# Reshaping a helical minibinder against a 4Fe-4S dicluster protein

The starting design is a helical minibinder of 64 residues that rests its second and third helices against a bacterial 4Fe-4S dicluster domain-containing protein.

Target: MTARSFSIISVDEKKCVGCMMCEIVCSLTKEKEVNPDRSRIKVYGLHSYIDLPVVCRQCSDAPCEKACEYEAISRGKNNAIIINSDNCNGCGLCLDACPFGAIFLHPETDIAETCDLCEGKPVCVKYCPTGCLDYSLWENSLEAKRGTEKTLYEKLILN

Starting binder: MIKFVKKYLKELKKIKNKSIESLMDFLFNFLKEAHKLFDLNREEYYIIFKYFNKVIIEDDEKIQ

This is the structural model for those sequences.
Amino acid sequence: MTARSFSIISVDEKKCVGCMMCEIVCSLTKEKEVNPDRSRIKVYGLHSYIDLPVVCRQCSDAPCEKACEYEAISRGKNNAIIINSDNCNGCGLCLDACPFGAIFLHPETDIAETCDLCEGKPVCVKYCPTGCLDYSLWENSLEAKRGTEKTLYEKLILN
Amino acid sequence: MIKFVKKYLKELKKIKNKSIESLMDFLFNFLKEAHKLFDLNREEYYIIFKYFNKVIIEDDEKIQ
């Protein structure tokens, strides 16, 4: 198998309607709360007309893993980025290294968190009503086509 | 809209053996129906979901 035979959550932000369902189901799955602040996918808006879901792209070159000085970041099931809470001290180097802002500190523990693909069954994709989120082979994704280049929405919202 | 949200809050309180999947299905159905009836923005949904969360947290021991 090649390094490109794994699946990621792809984002077609033009289809996003800002319904928050992905944040809700992620927080329910991970923390048993309906609470966007506990979600590992975050939807950012500009004036309620532009919505941008931000989620880990499962980068093969993983800048977050390279930045971590505590060996807390590795690849797990489904080639997902996994952050080991026992090793993470909350230093934030991985957050700074991620070009997409897809790594978050847990608001209570300050431990870094990011999307782990729900062991190959991402609930955010299952419950996205518009198909904005899709679970697909990396080589077939929009992310593969643009690489690390930010879209117009990303430049407007994340900058 | 208030009647609509109150209806779903009552239905949420009636759910026995709340599983994570059943809660996701419930909230998804709420979203689908709300989209048909109202033009709500993110802030309005955020407020509504906070009310749902309050019910869910109070029944946390029942989530499987």

Binder helix 2 lies along a largely hydrophobic surface that includes the target's Met21, Val25, Leu28 and Tyr127. Helix 3 covers target loops bearing Met20, Val34 and Pro36.

All structures here are computer models, and every effect on binding is predicted from them rather than measured. Each round mutates the template, the best binder so far, and is compared with it.

## Round 1: R42I and Y45V

On helix 3, the binder's Arg42 packs against target Met20 and forms a salt bridge with Glu23, while its Tyr45 only grazes Met20. Replacing both is predicted to be neutral, so the template stays. Both new side chains touch target Met20, and Ile42 also reaches Gly18. Added packing may offset the lost charge pair.

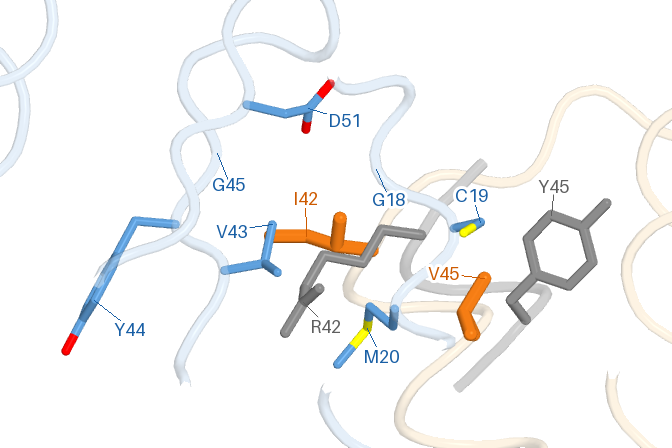
R42I and Y45V near target Gly18 and Met20, with old side chains gray, new ones orange and target residues blue. In every panel, a dashed line is a polar contact in that particular model; some don't hold up in repeat predictions, and the text doesn't count them.

## Round 2: R42W and Y46E

Binder Arg42 becomes a bulky tryptophan, and Tyr46, which lies against target Met20 and Pro36, becomes glutamate. The result is a large predicted loss, with no reliable docking arrangement. Trading a ring for a negative charge near target Asp37 could be costly, though the tryptophan may share the blame.

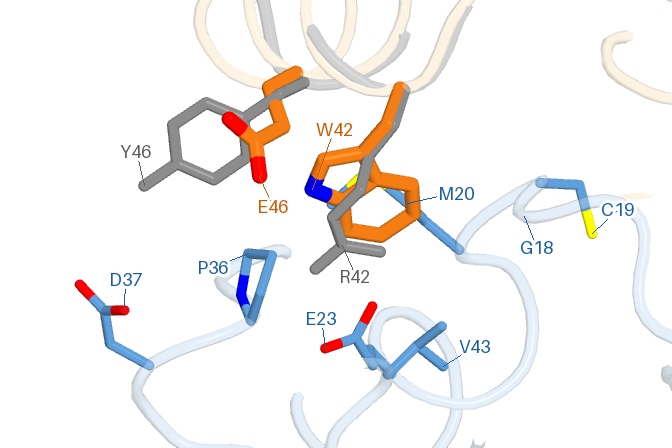
R42W and Y46E laid onto the earlier pose, near target Met20, Glu23, Pro36 and Asp37.

## Round 3: R42E and I56L

This round reverses the binder charge facing target Glu23 and swaps Ile56, a helix 3 contact for target Val34, for leucine. Predicted affinity is lower, and the binder's placement becomes uncertain. Repulsion between the glutamates is plausible, but neither mutation is tested alone.

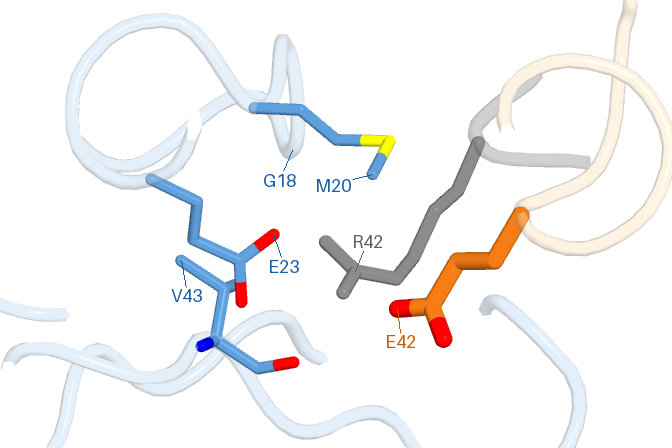
R42E beside target Met20 and Glu23.

## Round 4: M24L

Met24 on binder helix 2 reaches the target's Val25, Val123 and Tyr127. With leucine there, the design scores below the template. Leu24 keeps target Val25 and Tyr127 and adds Leu28, but misses Val123. Methionine's longer, flexible chain may fit this surface better.

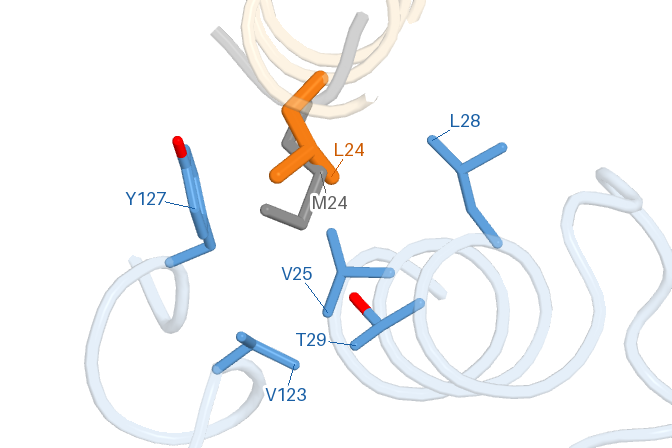
M24L among target Val25, Leu28, Val123 and Tyr127.

## Round 5: R42K

Lysine preserves the positive charge with which binder Arg42 pairs to target Glu23. The variant is a poorer predicted binder. Lys42 keeps both the salt bridge and the packing on target Met20, and adds a hydrogen bond to the backbone of Val43. Binder Phe28 loses target Pro129, but the contacts offer no clear explanation.

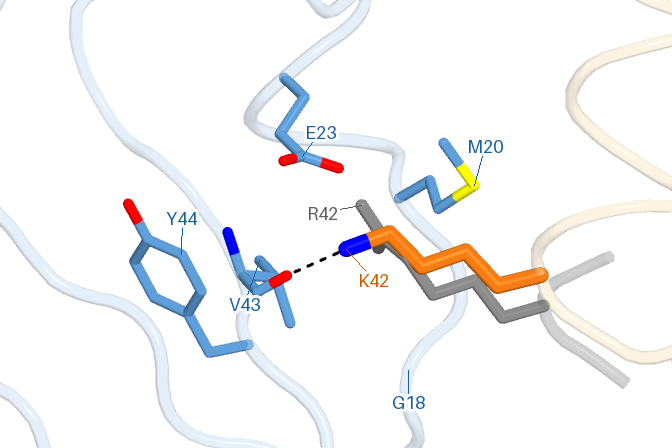
R42K with target Met20, Glu23 and Val43.

## Round 6: E21R and L27I

On helix 2, binder Glu21 forms a salt bridge with target Lys126, and Leu27 touches target Val34. Mutating both leaves predicted affinity about level, and neither change is kept. Arg21 puts like charges together, while Ile27 spans target Met21, Ile24 and Val34. The effects may cancel, or both may be small.

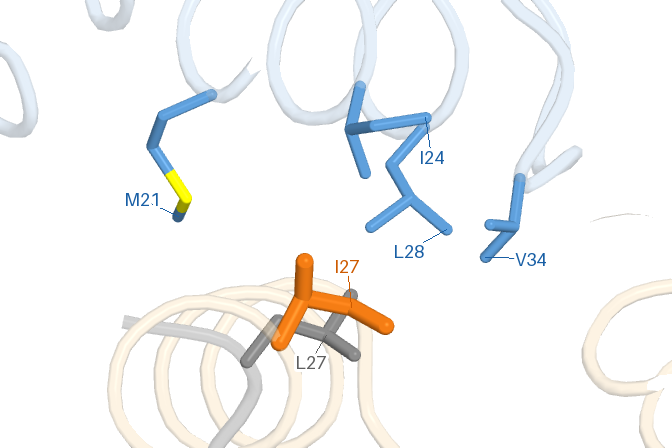
L27I facing target Met21, Ile24 and Val34.

## Round 7: F49M

The ring of Phe49, on binder helix 3, sits against target Met20, Ile24 and Val34. Methionine in its place is predicted to be deleterious. It holds on to target Ile24 and Val34 but not Met20, suggesting that a slim chain cannot cover the patch as a broad ring does.

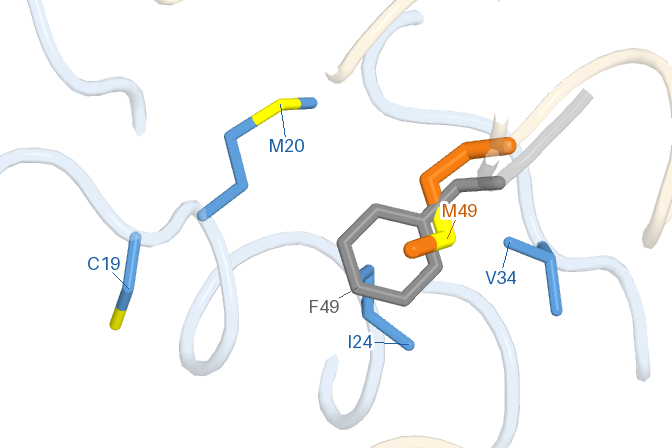
F49M amid target Met20, Ile24 and Val34.

## Round 8: D25S

Binder Asp25 hydrogen-bonds to target Tyr127 from helix 2. Shortening it to serine makes no real difference to predicted binding, and the template stands. Ser25 has no lasting contact with the target, so that hydrogen bond seems to contribute little.

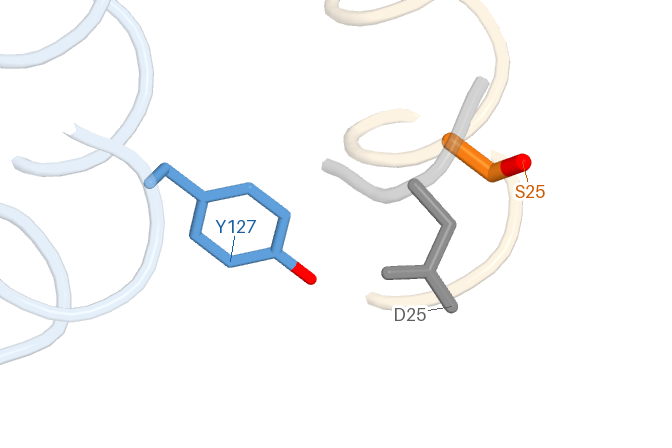
D25S next to target Tyr127.

## Round 9: F28L

Phe28 on binder helix 2 contacts target Met21, Tyr127 and Pro129. Leucine here brings a predicted gain, and the variant becomes the template. Binder Leu28 retains target Met21 and Tyr127 while giving up Pro129, and binder Ile63 picks up target Lys32. A smaller hydrophobic group may let the helix settle more comfortably.

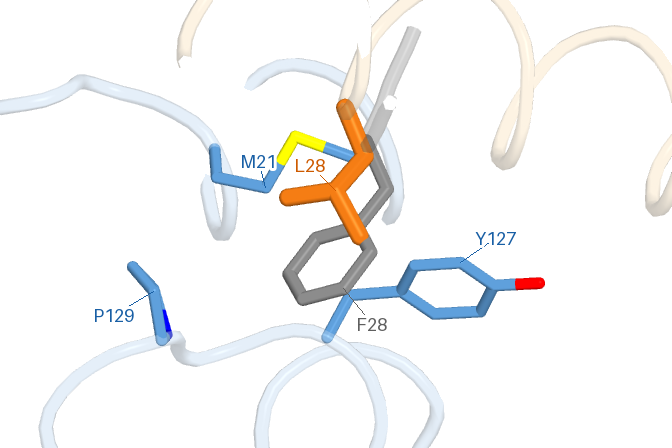
F28L beside target Met21, Tyr127 and Pro129.

## Round 10: L9I and F49I

Binder Leu9, in helix 1, has no regular target contact, whereas Phe49 covers target Met20, Ile24 and Val34. With isoleucine at both, predicted affinity is much lower. Ile49 touches target Ile24 and Pro36 but abandons Met20 and Val34. Losing the ring is the likelier cause, although Ile9 could disturb the binder's fold.

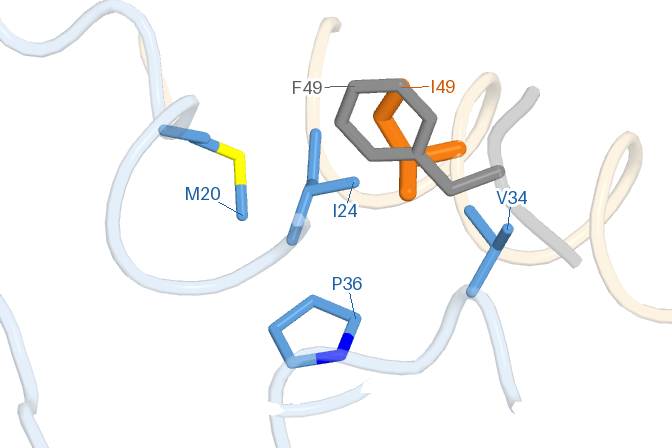
F49I with target Met20, Ile24, Val34 and Pro36.

## Round 11: L23Q and F49Y

Binder Leu23, which rests on target Leu28 from helix 2, becomes glutamine. Phe49 gains a hydroxyl on the ring that faces target Met20, Ile24 and Val34. The pair scores far below the template and yields no dependable pose. Both mutations add polarity at hydrophobic contacts, and this round cannot separate them.

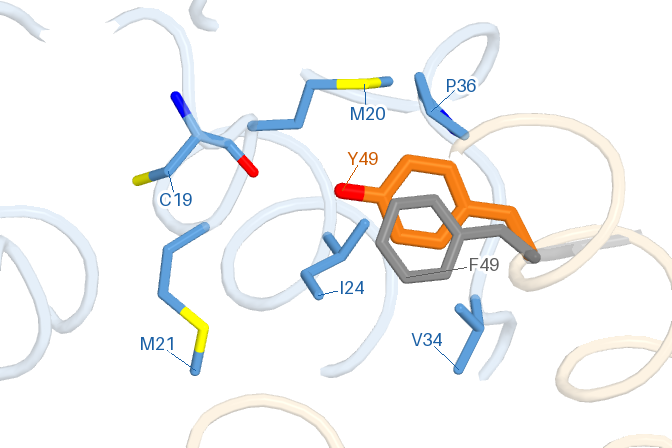
F49Y laid onto the earlier pose, near target Cys19, Met20, Ile24 and Val34.

## Round 12: I56H

Histidine replaces binder Ile56, which leans on target Val34. The change is predicted to be neutral and is not adopted. His56 makes no consistent target contact, which suggests this position is peripheral.

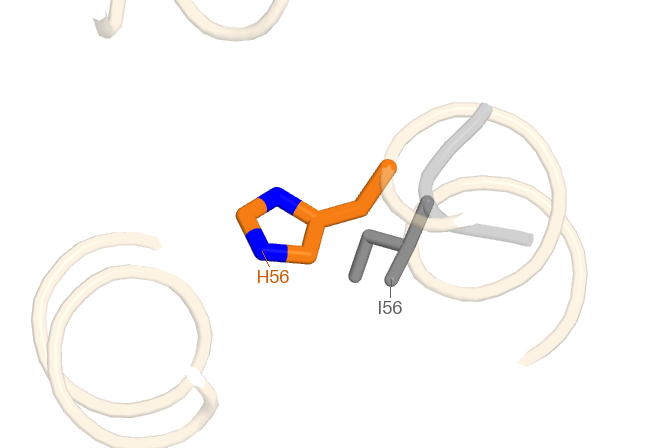
I56H with the old binder laid onto the new pose, and no target residue close enough to draw.

## Round 13: I57K

Ile57 on binder helix 3 just brushes target Glu33. Lysine there gives a predicted loss. It forms no stable salt bridge, and elsewhere the binder's Ile56 and Ile63 lose target Val34 and Lys32, respectively. The end of the binder may have shifted; a nearby opposite charge does not guarantee a pairing.

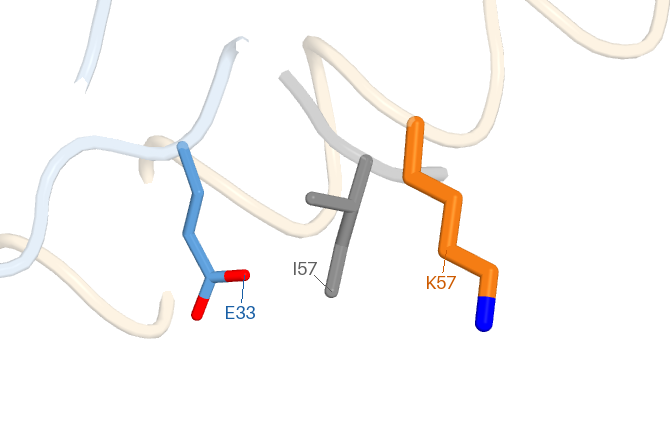
I57K near target Glu33.

## Round 14: F49L and I56F

Binder Phe49, over target Met20, Ile24 and Val34, becomes leucine, while Ile56, also on Val34, becomes phenylalanine. This combination is a poorer predicted binder. Leu49 reaches only target Ile24, and Phe56 finds no firm contact. Since position 56 tolerated histidine, the missing ring at 49 is the stronger suspect.

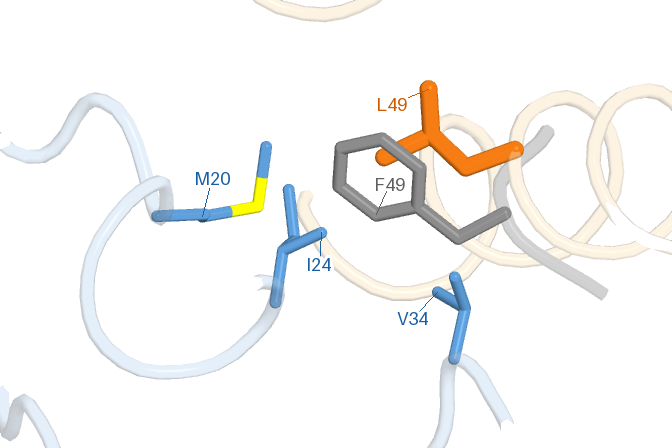
F49L opposite target Met20, Ile24 and Val34.

## Round 15: F49Y

Tyrosine alone now replaces binder Phe49 against target Met20, Ile24 and Val34. Predicted affinity is higher, making this the new template. Tyr49 preserves that packing and hydrogen-bonds to the backbone of target Cys19, so its hydroxyl probably adds an anchor at little cost.

Binder Lys50 also gains a hydrogen bond to target Asn35, while binder Arg42 loses its salt bridge. In hindsight, L23Q is the likely source of the loss in round 11.

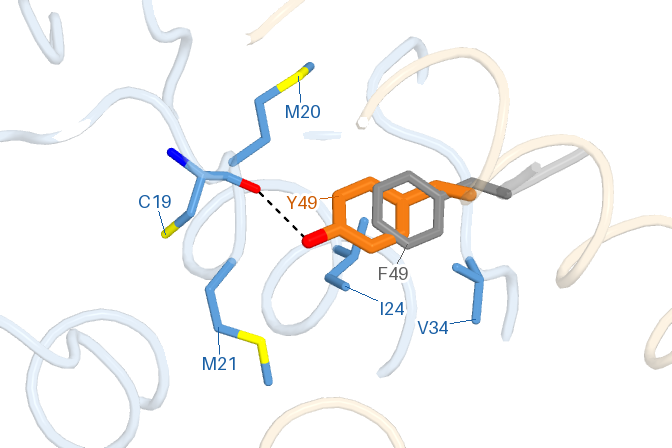
F49Y with target Cys19, Met20, Ile24 and Val34.

## Round 16: Y49S and F52W

Serine replaces binder Tyr49, which bonds to target Cys19 and packs on Met20, Ile24 and Val34. Tryptophan replaces binder Phe52, which skims target Val34. Together they are predicted to be strongly deleterious, and no convincing pose emerges. Serine is probably too short for either of tyrosine's roles, though Trp52 may contribute.

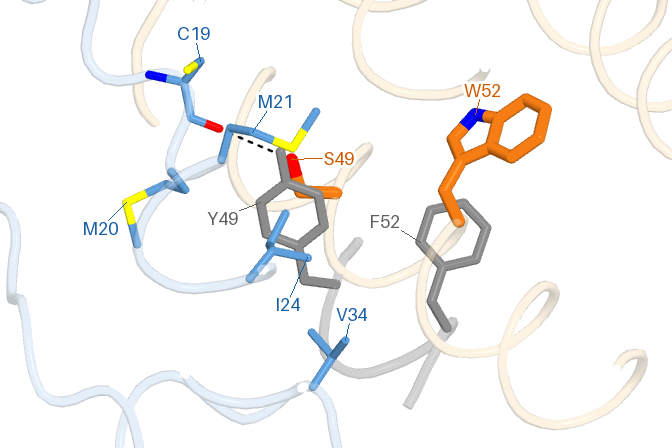
Y49S and F52W near target Cys19, Met20, Ile24 and Val34.

## Round 17: Y49E

Glutamate takes over binder Tyr49's place between the target's Cys19 backbone and its Met20, Ile24 and Val34. The design scores far below the template, with no well-defined binding position. Removing the ring and pressing a charge into a hydrophobic patch are both likely to hurt.

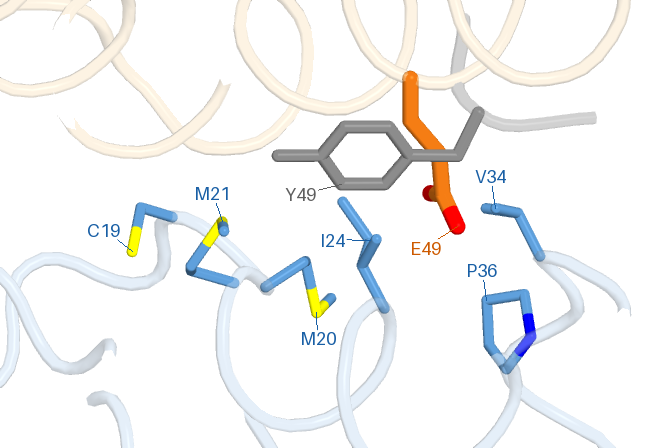
Y49E among target Cys19, Met20, Ile24 and Val34.

## Round 18: L27I and L31V

In the current template, binder Leu27 packs on target Met21, Ile24 and Val34, and binder Leu31 on target Cys19 and Met21. Changing both helix 2 residues is predicted to be beneficial, and both are carried forward. Ile27 keeps the same partners, Val31 keeps only target Cys19, and binder Tyr49 now also reaches target Pro36. More compact side chains may improve the seating, but neither mutation can be credited alone.

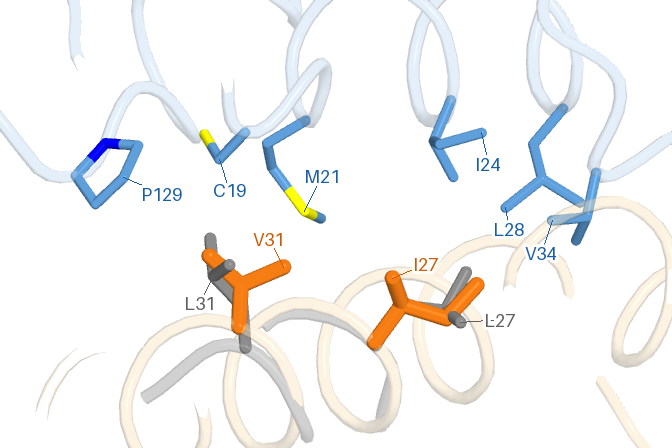
L27I and L31V against target Cys19, Met21, Ile24 and Val34.

## Round 19: I20L and L28H

On helix 2, binder Ile20 touches target Leu28 and Lys32, while the binder's own Leu28 touches target Met21 and Tyr127. The double mutant scores about level with the template, which is retained. Leu20 loses target Lys32, but His28 keeps both partners, suggesting that position 28 can accept some polarity.

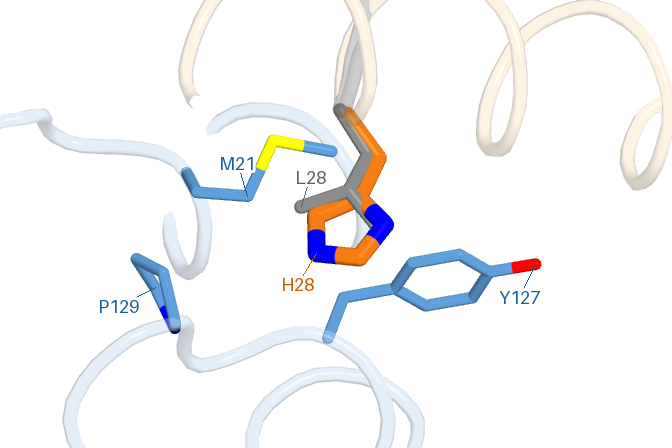
L28H beside target Met21, Tyr127 and Pro129.

## The resulting design

The best design comes from round 18 and carries L27I, F28L, L31V and F49Y. It is a far better predicted binder than the start, with a confidently modelled interface.

Final binder: MIKFVKKYLKELKKIKNKSIESLMDFILNFVKEAHKLFDLNREEYYIIYKYFNKVIIEDDEKIQ

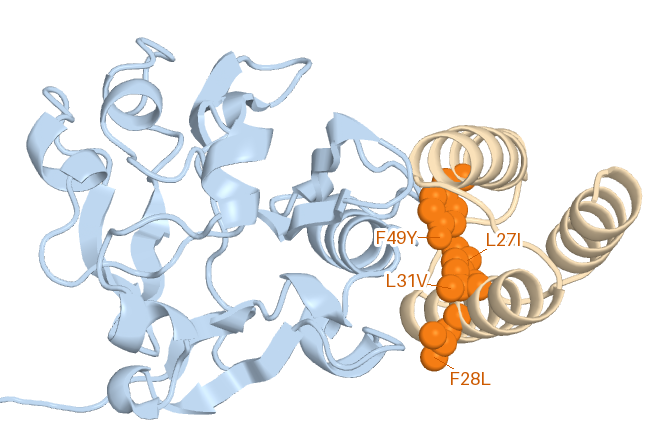
The final complex, with the target pale blue, the binder pale orange and side chains that differ from the start as orange spheres.

## What this target wants

Above all, the predictions favor an aromatic ring at binder position 49, covering target Met20, Ile24 and Val34. Tyrosine does best, probably because it also bonds to the Cys19 backbone. Every variant without a ring there scores lower.

Along binder helix 2, they favor moderately sized hydrophobic side chains: Leu23 against target Leu28, Met24 against target Val25 and Tyr127, leucine over phenylalanine at 28, and the Ile27 and Val31 pair beside the target's Met21 and Cys19. On helix 3, they support keeping binder Tyr46 over target Met20 and Pro36, arginine over lysine at 42, and isoleucine over lysine at 57. Binder positions 25 and 56 look more forgiving.

The clearest thing to avoid is a charged or non-aromatic side chain at binder position 49. Glutamine at 23, glutamate at 42 or 46 and tryptophan at 42 or 52 also look risky, though each was tried only alongside another mutation.